Biochemist: The target is the bacterial group 1 truncated hemoglobin GlbN: MFVTGSPRSATAGSPPSTQAGSQKTLYERLGGYDAISAVVSDFGNRLFADPKLASSFGGLPPDRQARFKQLNVLMVCAATGGPCTYIGRAMPATHQGMKITDIQFDQVAAHLVTTLDKFKVPQPEKGELLAIIGGLRGDIVGK

The starting nanobody, numbered sequentially, is: QVQLQESGGGLVQAGGSLRLSCAASGNTSSLDIMGWYRQAPGKEREFVAAIWKSGSAFYADSVKGRFTISRDNAKNTVYLQMNSLKPEDTAVYYCASLTSDYWGQGTQVTVSS

Backbone model:
């Protein structure tokens, strides 16, 4: 029983799901866990290095940077249909008291676009990720 | 089922300004993040600026402070105001939806020294 559909390029070590009657998750289309981990690492490093975001990310020690990356890999993995459970706090609670502005959120979005373009993520998959991240704005800004 | 049409490109001297427009037609209800990419000869296409439907905008570092993106949702049109243009801004500029797979045909911007 398979799946059909279309041959599709996979970018990670997981075999693609088959078929016209089956469809790959966004997780699979992004190339699976290792691909997502690489993207999140590059993205996080851009945030940590950006002086415009220093109020949230400046001076984070290595263990906190690693925790940020771990939580974001799990969040993206889970949100894209991968085999992960997000183990962090809910987005509003995580950002409570940080007073993140729309300008700061938009700067984070710019870094994400830059990362996705560096990894040559195709436009449909990039668009789905941007929509997921955009949906978090209400949980993050103004807390 | 969306069409994007750029206009406003041309030849301009360094230090000058241009305003690009991108009109969207068709089923535009799916358009959330709109933006601009550019591609110079022999280089890969690169991100320039984007704007959410809400009007919040973000920019590549190379253009921040010089370029301003805006949108008129009633007209389904996105604008790129380009000030203090430099020869390295010379490129074909493409309008795009960043949340779906729609692209315009491109408009040439040439900045002479």
């Amino acid at each position: 029983m398979f799946v059909t559909g279309s041959p599709r390029s996979a970018t990670a070590g997981s075999p693609p799901s088959t078929q016209a009657g089956s469809q790959k998750t966004l997780y699979e289309r992004l190339g699976g866990y290792d691909a997502i981990s690489a993207v999140v690492s590059d993205f996080g490093n851009r945030l940590f290095a950006d002086p415009k975001l220093a109020s949230s990310f400046g001076g984070l020690p290595p263990d906190r940077q690693a925790r940020f990356k771990q939580l974001n890999v799990l969040m993206v993995c889970a949100a894209t249909g991968g085999p992960c459970t997000y183990i962090g706090r809910a987005m509003p609670a995580t950002h409570q008291g940080m007073k993140i502005t729309d300008i700061q959120f938009d700067q984070v979005a710019a870094h994400l676009v830059t990362t996705l373009d560096k990894f040559k993520v195709p436009q449909p998959e990039k668009g789905e990720l941007l929509a997921i991240i955009g949906g978090l704005r209400g949980d993050i800004v103004g807390k | 089922q969306v069409q994007l049409q750029e206009s406003g490109g041309g030849l301009v001297q360094a230090g000058g300004s241009l305003r690009l427009s991108c009109a969207a037609s068709g089923n535009t209800s799916s358009l959330d993040i709109m933006g601009w990419y550019r591609q110079a000869p022999g280089k890969e296409r690169e991100f320039v600026a984007a704007i959410w439907k809400s009007g919040s905008a973000f920019y590549a570092d190379s253009v921040k402070g010089r370029f301003t993106i805006s949108r008129d949702n009633a007209k389904n049109t996105v604008y790129l105001q380009m000030n203090s243009l430099k020869p390295e801004d010379t490129a074909v500029y493409y309008c795009a939806s960043l949340t779906s797979d729609y692209w315009g045909q491109g408009t040439q911007v040439t900045v002479s020294s």

Structural biologist: All structures and binding outcomes here are computed predictions, not measurements.

Biochemist: What happens with W52G/S100Y/D101L?

Structural biologist: The modelled interface deteriorates sharply, leaving no reliable pose. Trp52 in CDR2 normally hydrogen-bonds to the target's Asp106 and rests against its Gly134, whereas the two CDR3 residues only graze the surface. Losing the indole is a plausible cause, though the edits are inseparable.

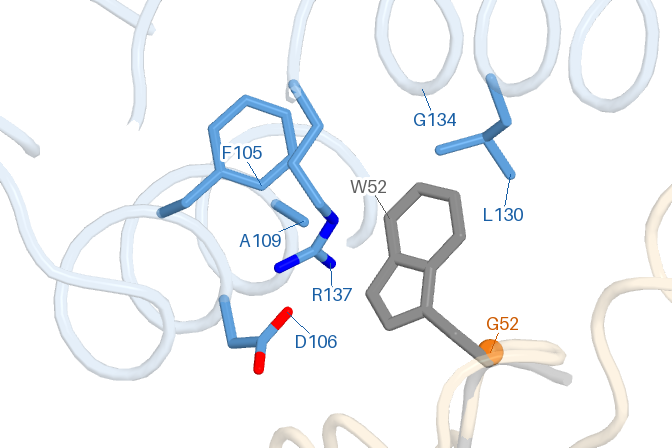
W52G overlaid on the earlier pose near Asp106 and Gly134, with the old side chain gray, the new orange and target residues blue. These views use one predicted model apiece and draw its polar contacts as dashes; the discussion ignores those that don't recur across predictions.

Biochemist: And F58I/S97G/L98I?

Structural biologist: The modelled interface deteriorates, and placement becomes uncertain. Phe58 in CDR2 covers the target's helical residues Asp106, Ala109, Ala110 and Val113, which a smaller, branched isoleucine may struggle to span. Glycine could also loosen CDR3 where Ser97's backbone bonds to the target's Gln123.

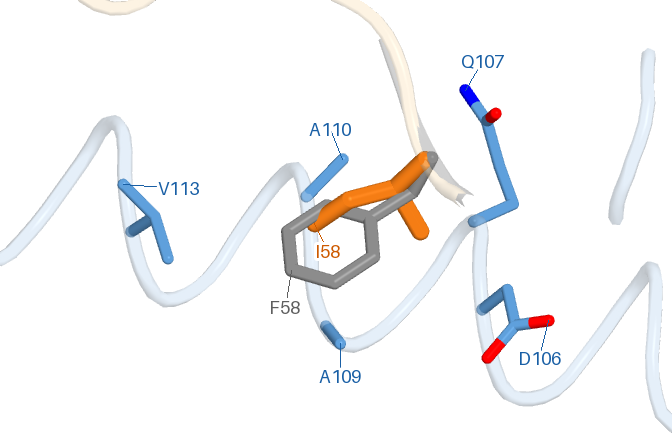
F58I overlaid on the earlier pose beside Asp106, Ala109, Ala110 and Val113.

Biochemist: What about A57G alone, in CDR2?

Structural biologist: The modelled interface improves greatly, and this becomes the working design. Alanine and glycine both merely brush the target's Asp106, so their contacts don't explain it. Perhaps glycine permits a backbone shape that seats neighboring residues better.

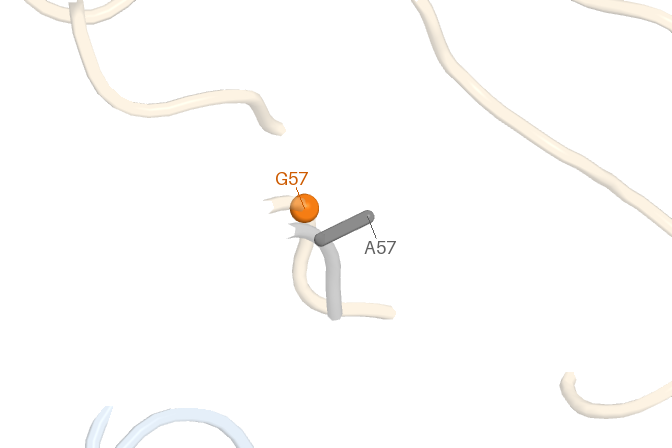
A57G, with no target residue close enough to draw.

Biochemist: How does F58V/Y59F/D101G fare?

Structural biologist: The modelled interface deteriorates badly, with no dependable placement. The binder's Tyr59 and Asp101 hardly engage the target, so suspicion falls on exchanging the broad Phe58 ring for a short valine.

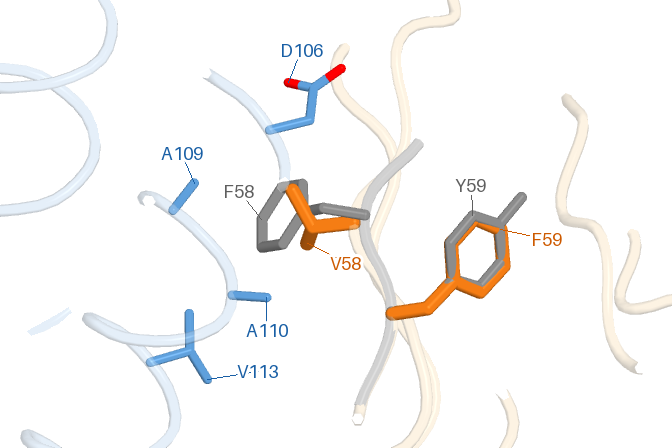
F58V/Y59F overlaid on the earlier pose near Ala109, Ala110 and Val113.

Biochemist: Does S100D, in CDR3, change anything?

Structural biologist: The modelled interface holds about level, so Ser100 stays. Either side chain only skims the target's Gln123. The binder's neighboring Asp101 settles against that glutamine, without evident benefit.

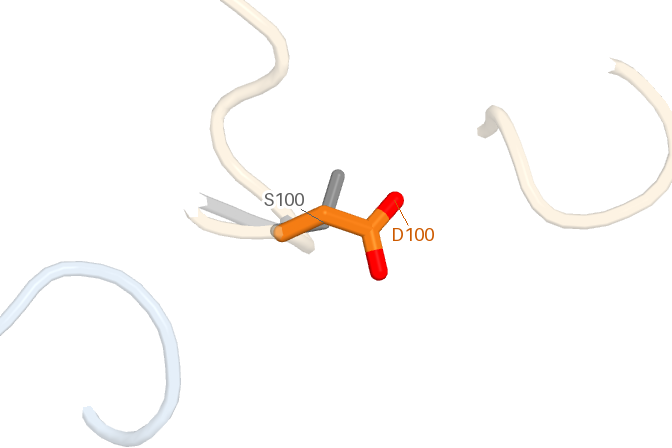
S100D, with no target residue within drawing range.

Biochemist: Next is W52Q/F58L/L98W.

Structural biologist: Here the modelled interface deteriorates severely, and no pose is trustworthy. Both CDR2 aromatics disappear. In the working design, Leu98 touches the target's Leu130 and makes a backbone hydrogen bond with its Gly127; tryptophan may be too bulky there.

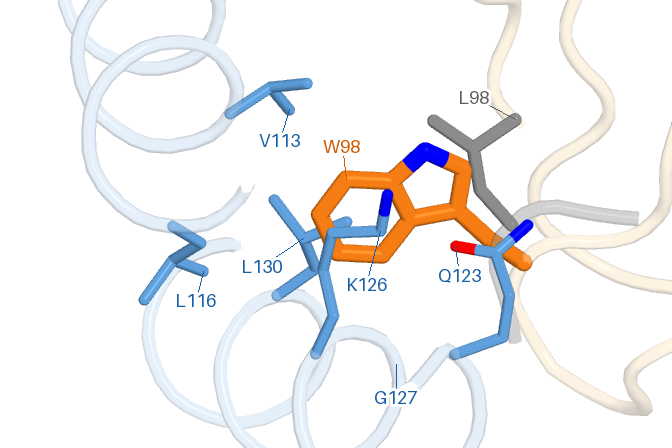
L98W overlaid on the earlier pose near Gln123, Lys126, Gly127 and Leu130.

Biochemist: What comes of G57T/T99E/D101N?

Structural biologist: The modelled interface deteriorates. The pose shifts, with residue 99 moving from the target's Gly127 to its Leu130 and Ala131. Asn101 meets the target's Gln123 and Pro124, and the binder's Asp32 gains a salt bridge to Arg137. However, the binder's Ile33, Tyr37 and Phe47 lose packing against Leu130, Asp117 and Val113 respectively, which apparently outweighs the gains.

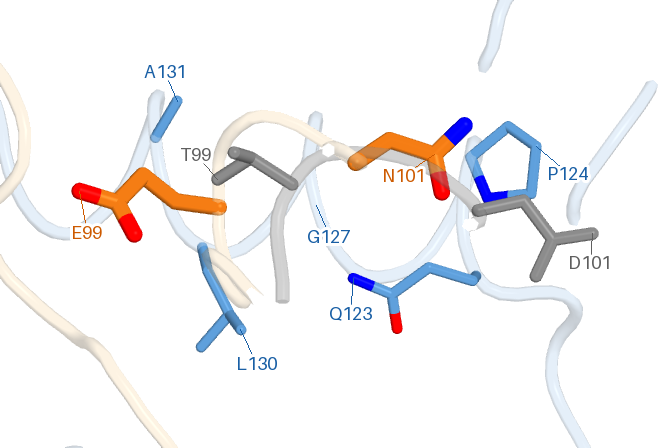
T99E/D101N with Gln123, Pro124, Leu130 and Ala131.

Biochemist: And D32Y/G57S/T99D?

Structural biologist: A steep deterioration of the modelled interface follows, without a credible pose. Asp32 in CDR1 has no steady contact to lose. Giving up Gly57 may matter, as may putting a charge where Thr99 lies against the target's Gly127.

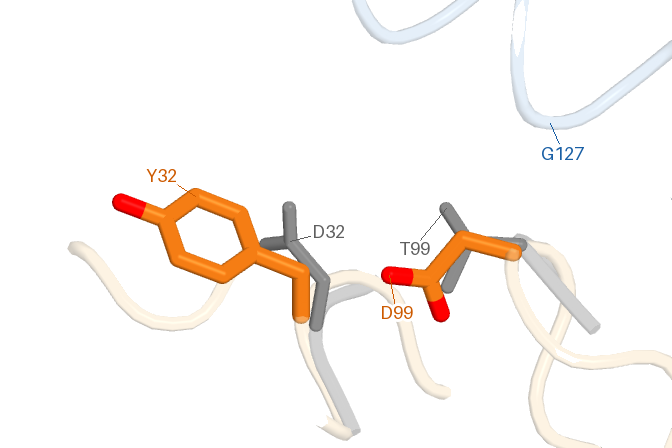
T99D/D32Y overlaid on the earlier pose, with Gly127.

Biochemist: What about S97A/L98K/S100K, all in CDR3?

Structural biologist: The modelled interface deteriorates markedly, and the binder finds no convincing position. Lysine replaces a hydrophobic partner of the target's Leu130 and brings positive charge near its Lys126. That looks unfavorable, although the other edits could contribute.

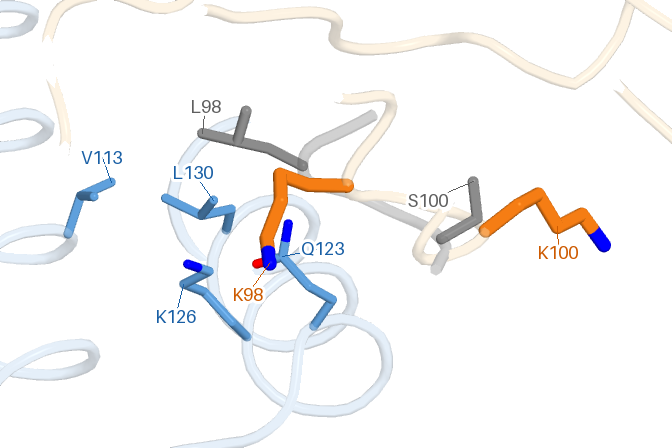
L98K/S100K overlaid on the earlier pose near Lys126 and Leu130.

Biochemist: How does the candidate with D32N/K53R/G57T do?

Structural biologist: Its modelled interface deteriorates heavily, leaving the pose unresolved. Neither Asp32 nor Lys53 steadily contacts the target, and Gly57 scarcely does. Contacts offer no explanation, though threonine could restrict the CDR2 backbone.

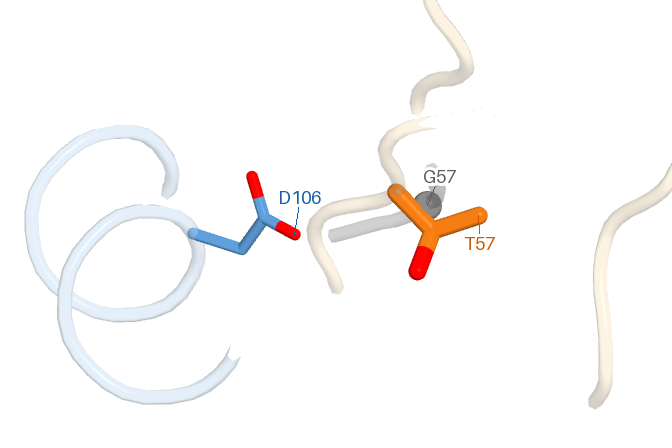
G57T overlaid on the earlier pose beside Asp106.

Biochemist: And G57L/S97F/S100G?

Structural biologist: The modelled interface deteriorates drastically, with no clear docking arrangement. Leucine removes Gly57's flexibility, and phenylalanine adds bulk where Ser97's backbone bonds to the target's Gln123. Either could distort a loop.

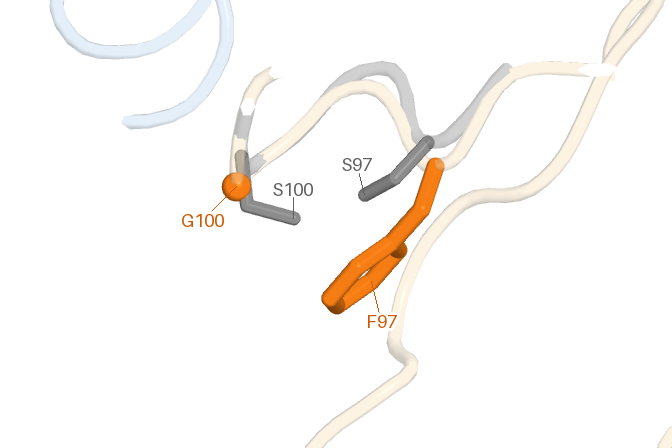
S97F/S100G overlaid on the earlier pose, with no target residue near enough to draw.

Biochemist: What does S56R/T99N/S100N do?

Structural biologist: It improves the modelled interface, and all three edits enter the working design. Ser56's hydrogen bond to the target's Asp106 becomes a salt bridge, and Arg56 also reaches the target's Asp102, though it approaches the like-charged Arg137. Both asparagines touch only lightly, and Leu98 loses its packing with the target's Leu130. The salt bridge may help, but its effect isn't isolated.

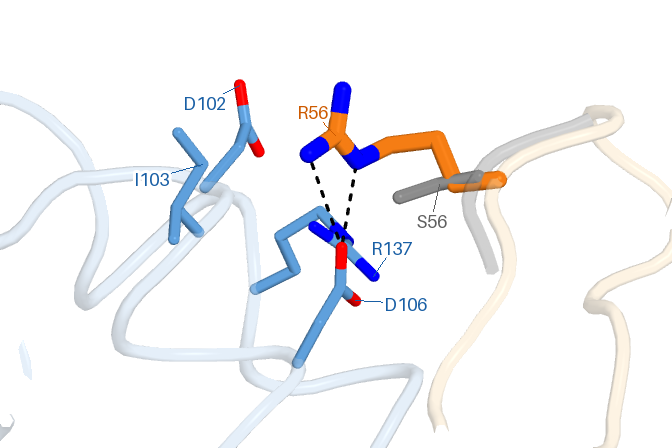
S56R with Asp102, Asp106 and Arg137.

Biochemist: Then R56S/A96T/L98F?

Structural biologist: The modelled interface improves, making this the working design. Ser56 recovers its hydrogen bond to the target's Asp106, so the salt bridge is dispensable here. Thr96 hydrogen-bonds to the target's Gln123, which alanine only grazed, while Ser97's backbone bond lapses. In place of Leu98's backbone bond to Gly127, Phe98 lies across the target's Gln123, Lys126 and Leu130. Its ring plausibly suits the leucine and the aliphatic stems of the other two, but the edits share the credit.

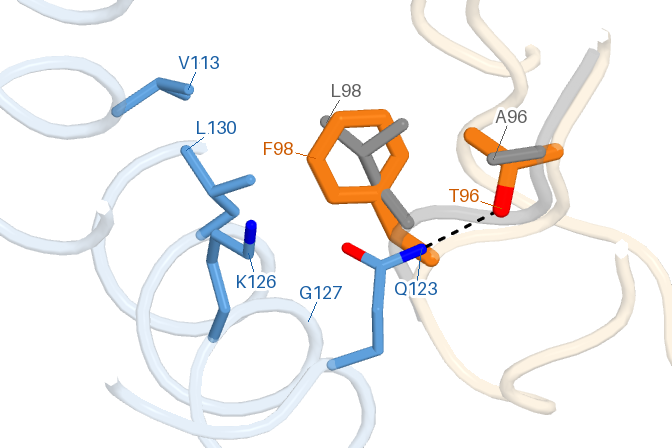
L98F/A96T with Gln123, Lys126 and Leu130.

Biochemist: Where does S56D/S97L/D101Y lead?

Structural biologist: To a deterioration in the modelled interface, so it is dropped. Asp56 forms a salt bridge with the target's Arg137, but trades serine's hydrogen bond for likely repulsion from the target's Asp102 and Asp106. Tyr101 keeps Asp101's contact with the target's Pro124 but loses Gln123, and Leu97 adds little.

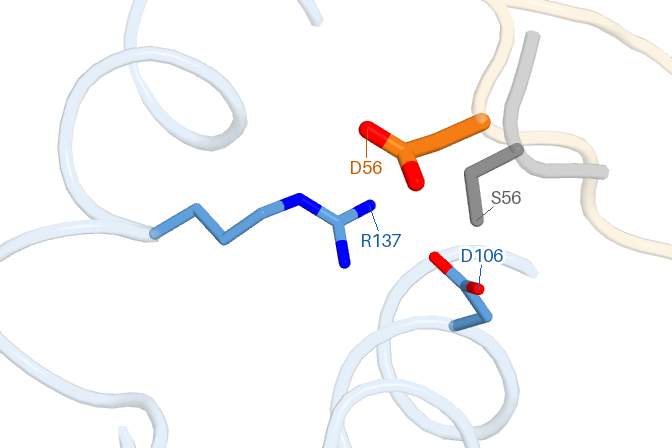
S56D with Asp106 and Arg137.

Biochemist: What about S56G/G57T/Y59P, all in CDR2?

Structural biologist: The modelled interface deteriorates substantially. Gly56 lacks the hydroxyl that bonded to the target's Asp106. Positions 57 and 59 remain marginal contacts, so any harm from threonine or proline probably comes through backbone shape.

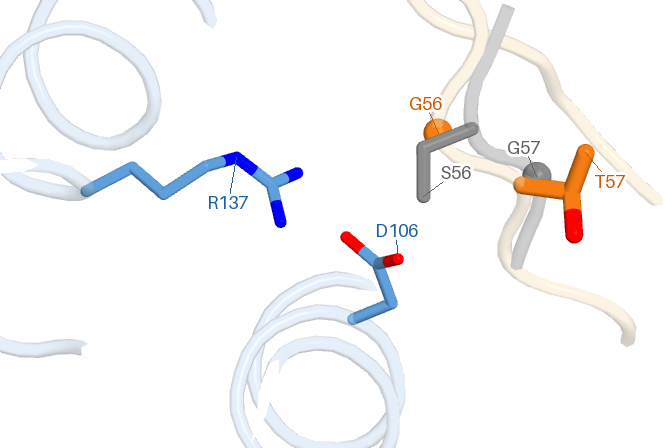
S56G/G57T with Asp106 and Arg137.

Biochemist: And G57T/F98L/N99Y?

Structural biologist: The modelled interface deteriorates sharply, and the pose is unreliable. Leucine gives up Phe98's broad coverage, and tyrosine enlarges a residue that only brushed the target's Pro124 and Gly127. Leu98 is tolerated in earlier designs, so the other edits may well contribute.

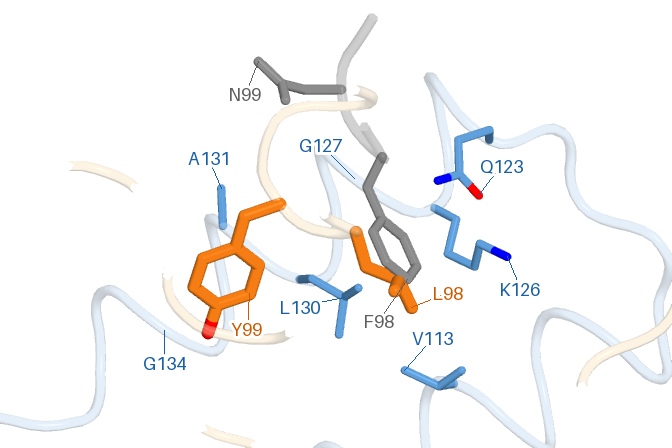
F98L/N99Y overlaid or shown at the site, with Gln123, Lys126, Gly127 and Leu130.

Biochemist: Which design is best overall?

Structural biologist: The one carrying A57G/A96T/L98F/T99N/S100N. Its modelled interface is confidently predicted and greatly improved over the start: QVQLQESGGGLVQAGGSLRLSCAASGNTSSLDIMGWYRQAPGKEREFVAAIWKSGSGFYADSVKGRFTISRDNAKNTVYLQMNSLKPEDTAVYYCTSFNNDYWGQGTQVTVSS

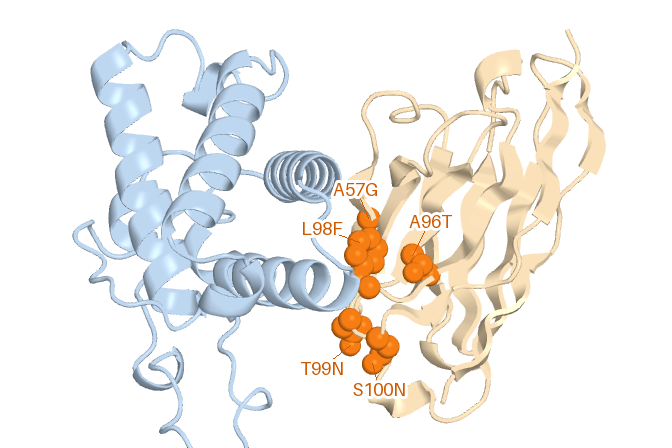
The final complex, target pale blue and binder pale orange, with side chains that differ from the start as orange spheres.

Biochemist: So what does this target want from a binder?

Structural biologist: The predictions favor aromatic rings across its helices: Trp52 against the target's Ala109, Leu130 and Gly134, Phe58 over Ala109, Ala110 and Val113, and Phe98 across Gln123, Lys126 and Leu130. The binder's Ile33 and Phe47 extend this hydrophobic contact. Around it, the target's Asp106 takes hydrogen bonds from Trp52 and Ser56, and its Gln123 takes one from Thr96 while meeting Asp101 and Trp103.

The framework participates too, although no edit probes it. Tyr37 hydrogen-bonds to the target's Asp117 and Lys126, Glu44 pairs with its Lys120, and Asp61 and Lys64 bond to its Gln107.

Glycine at binder position 57 is the only gain traceable to a single edit, and every candidate replacing it fares worse. The predictions also argue against shrinking the aromatics at 52 and 58, negative charge at 56, and lysine or tryptophan at 98, though each warning rests on combined edits.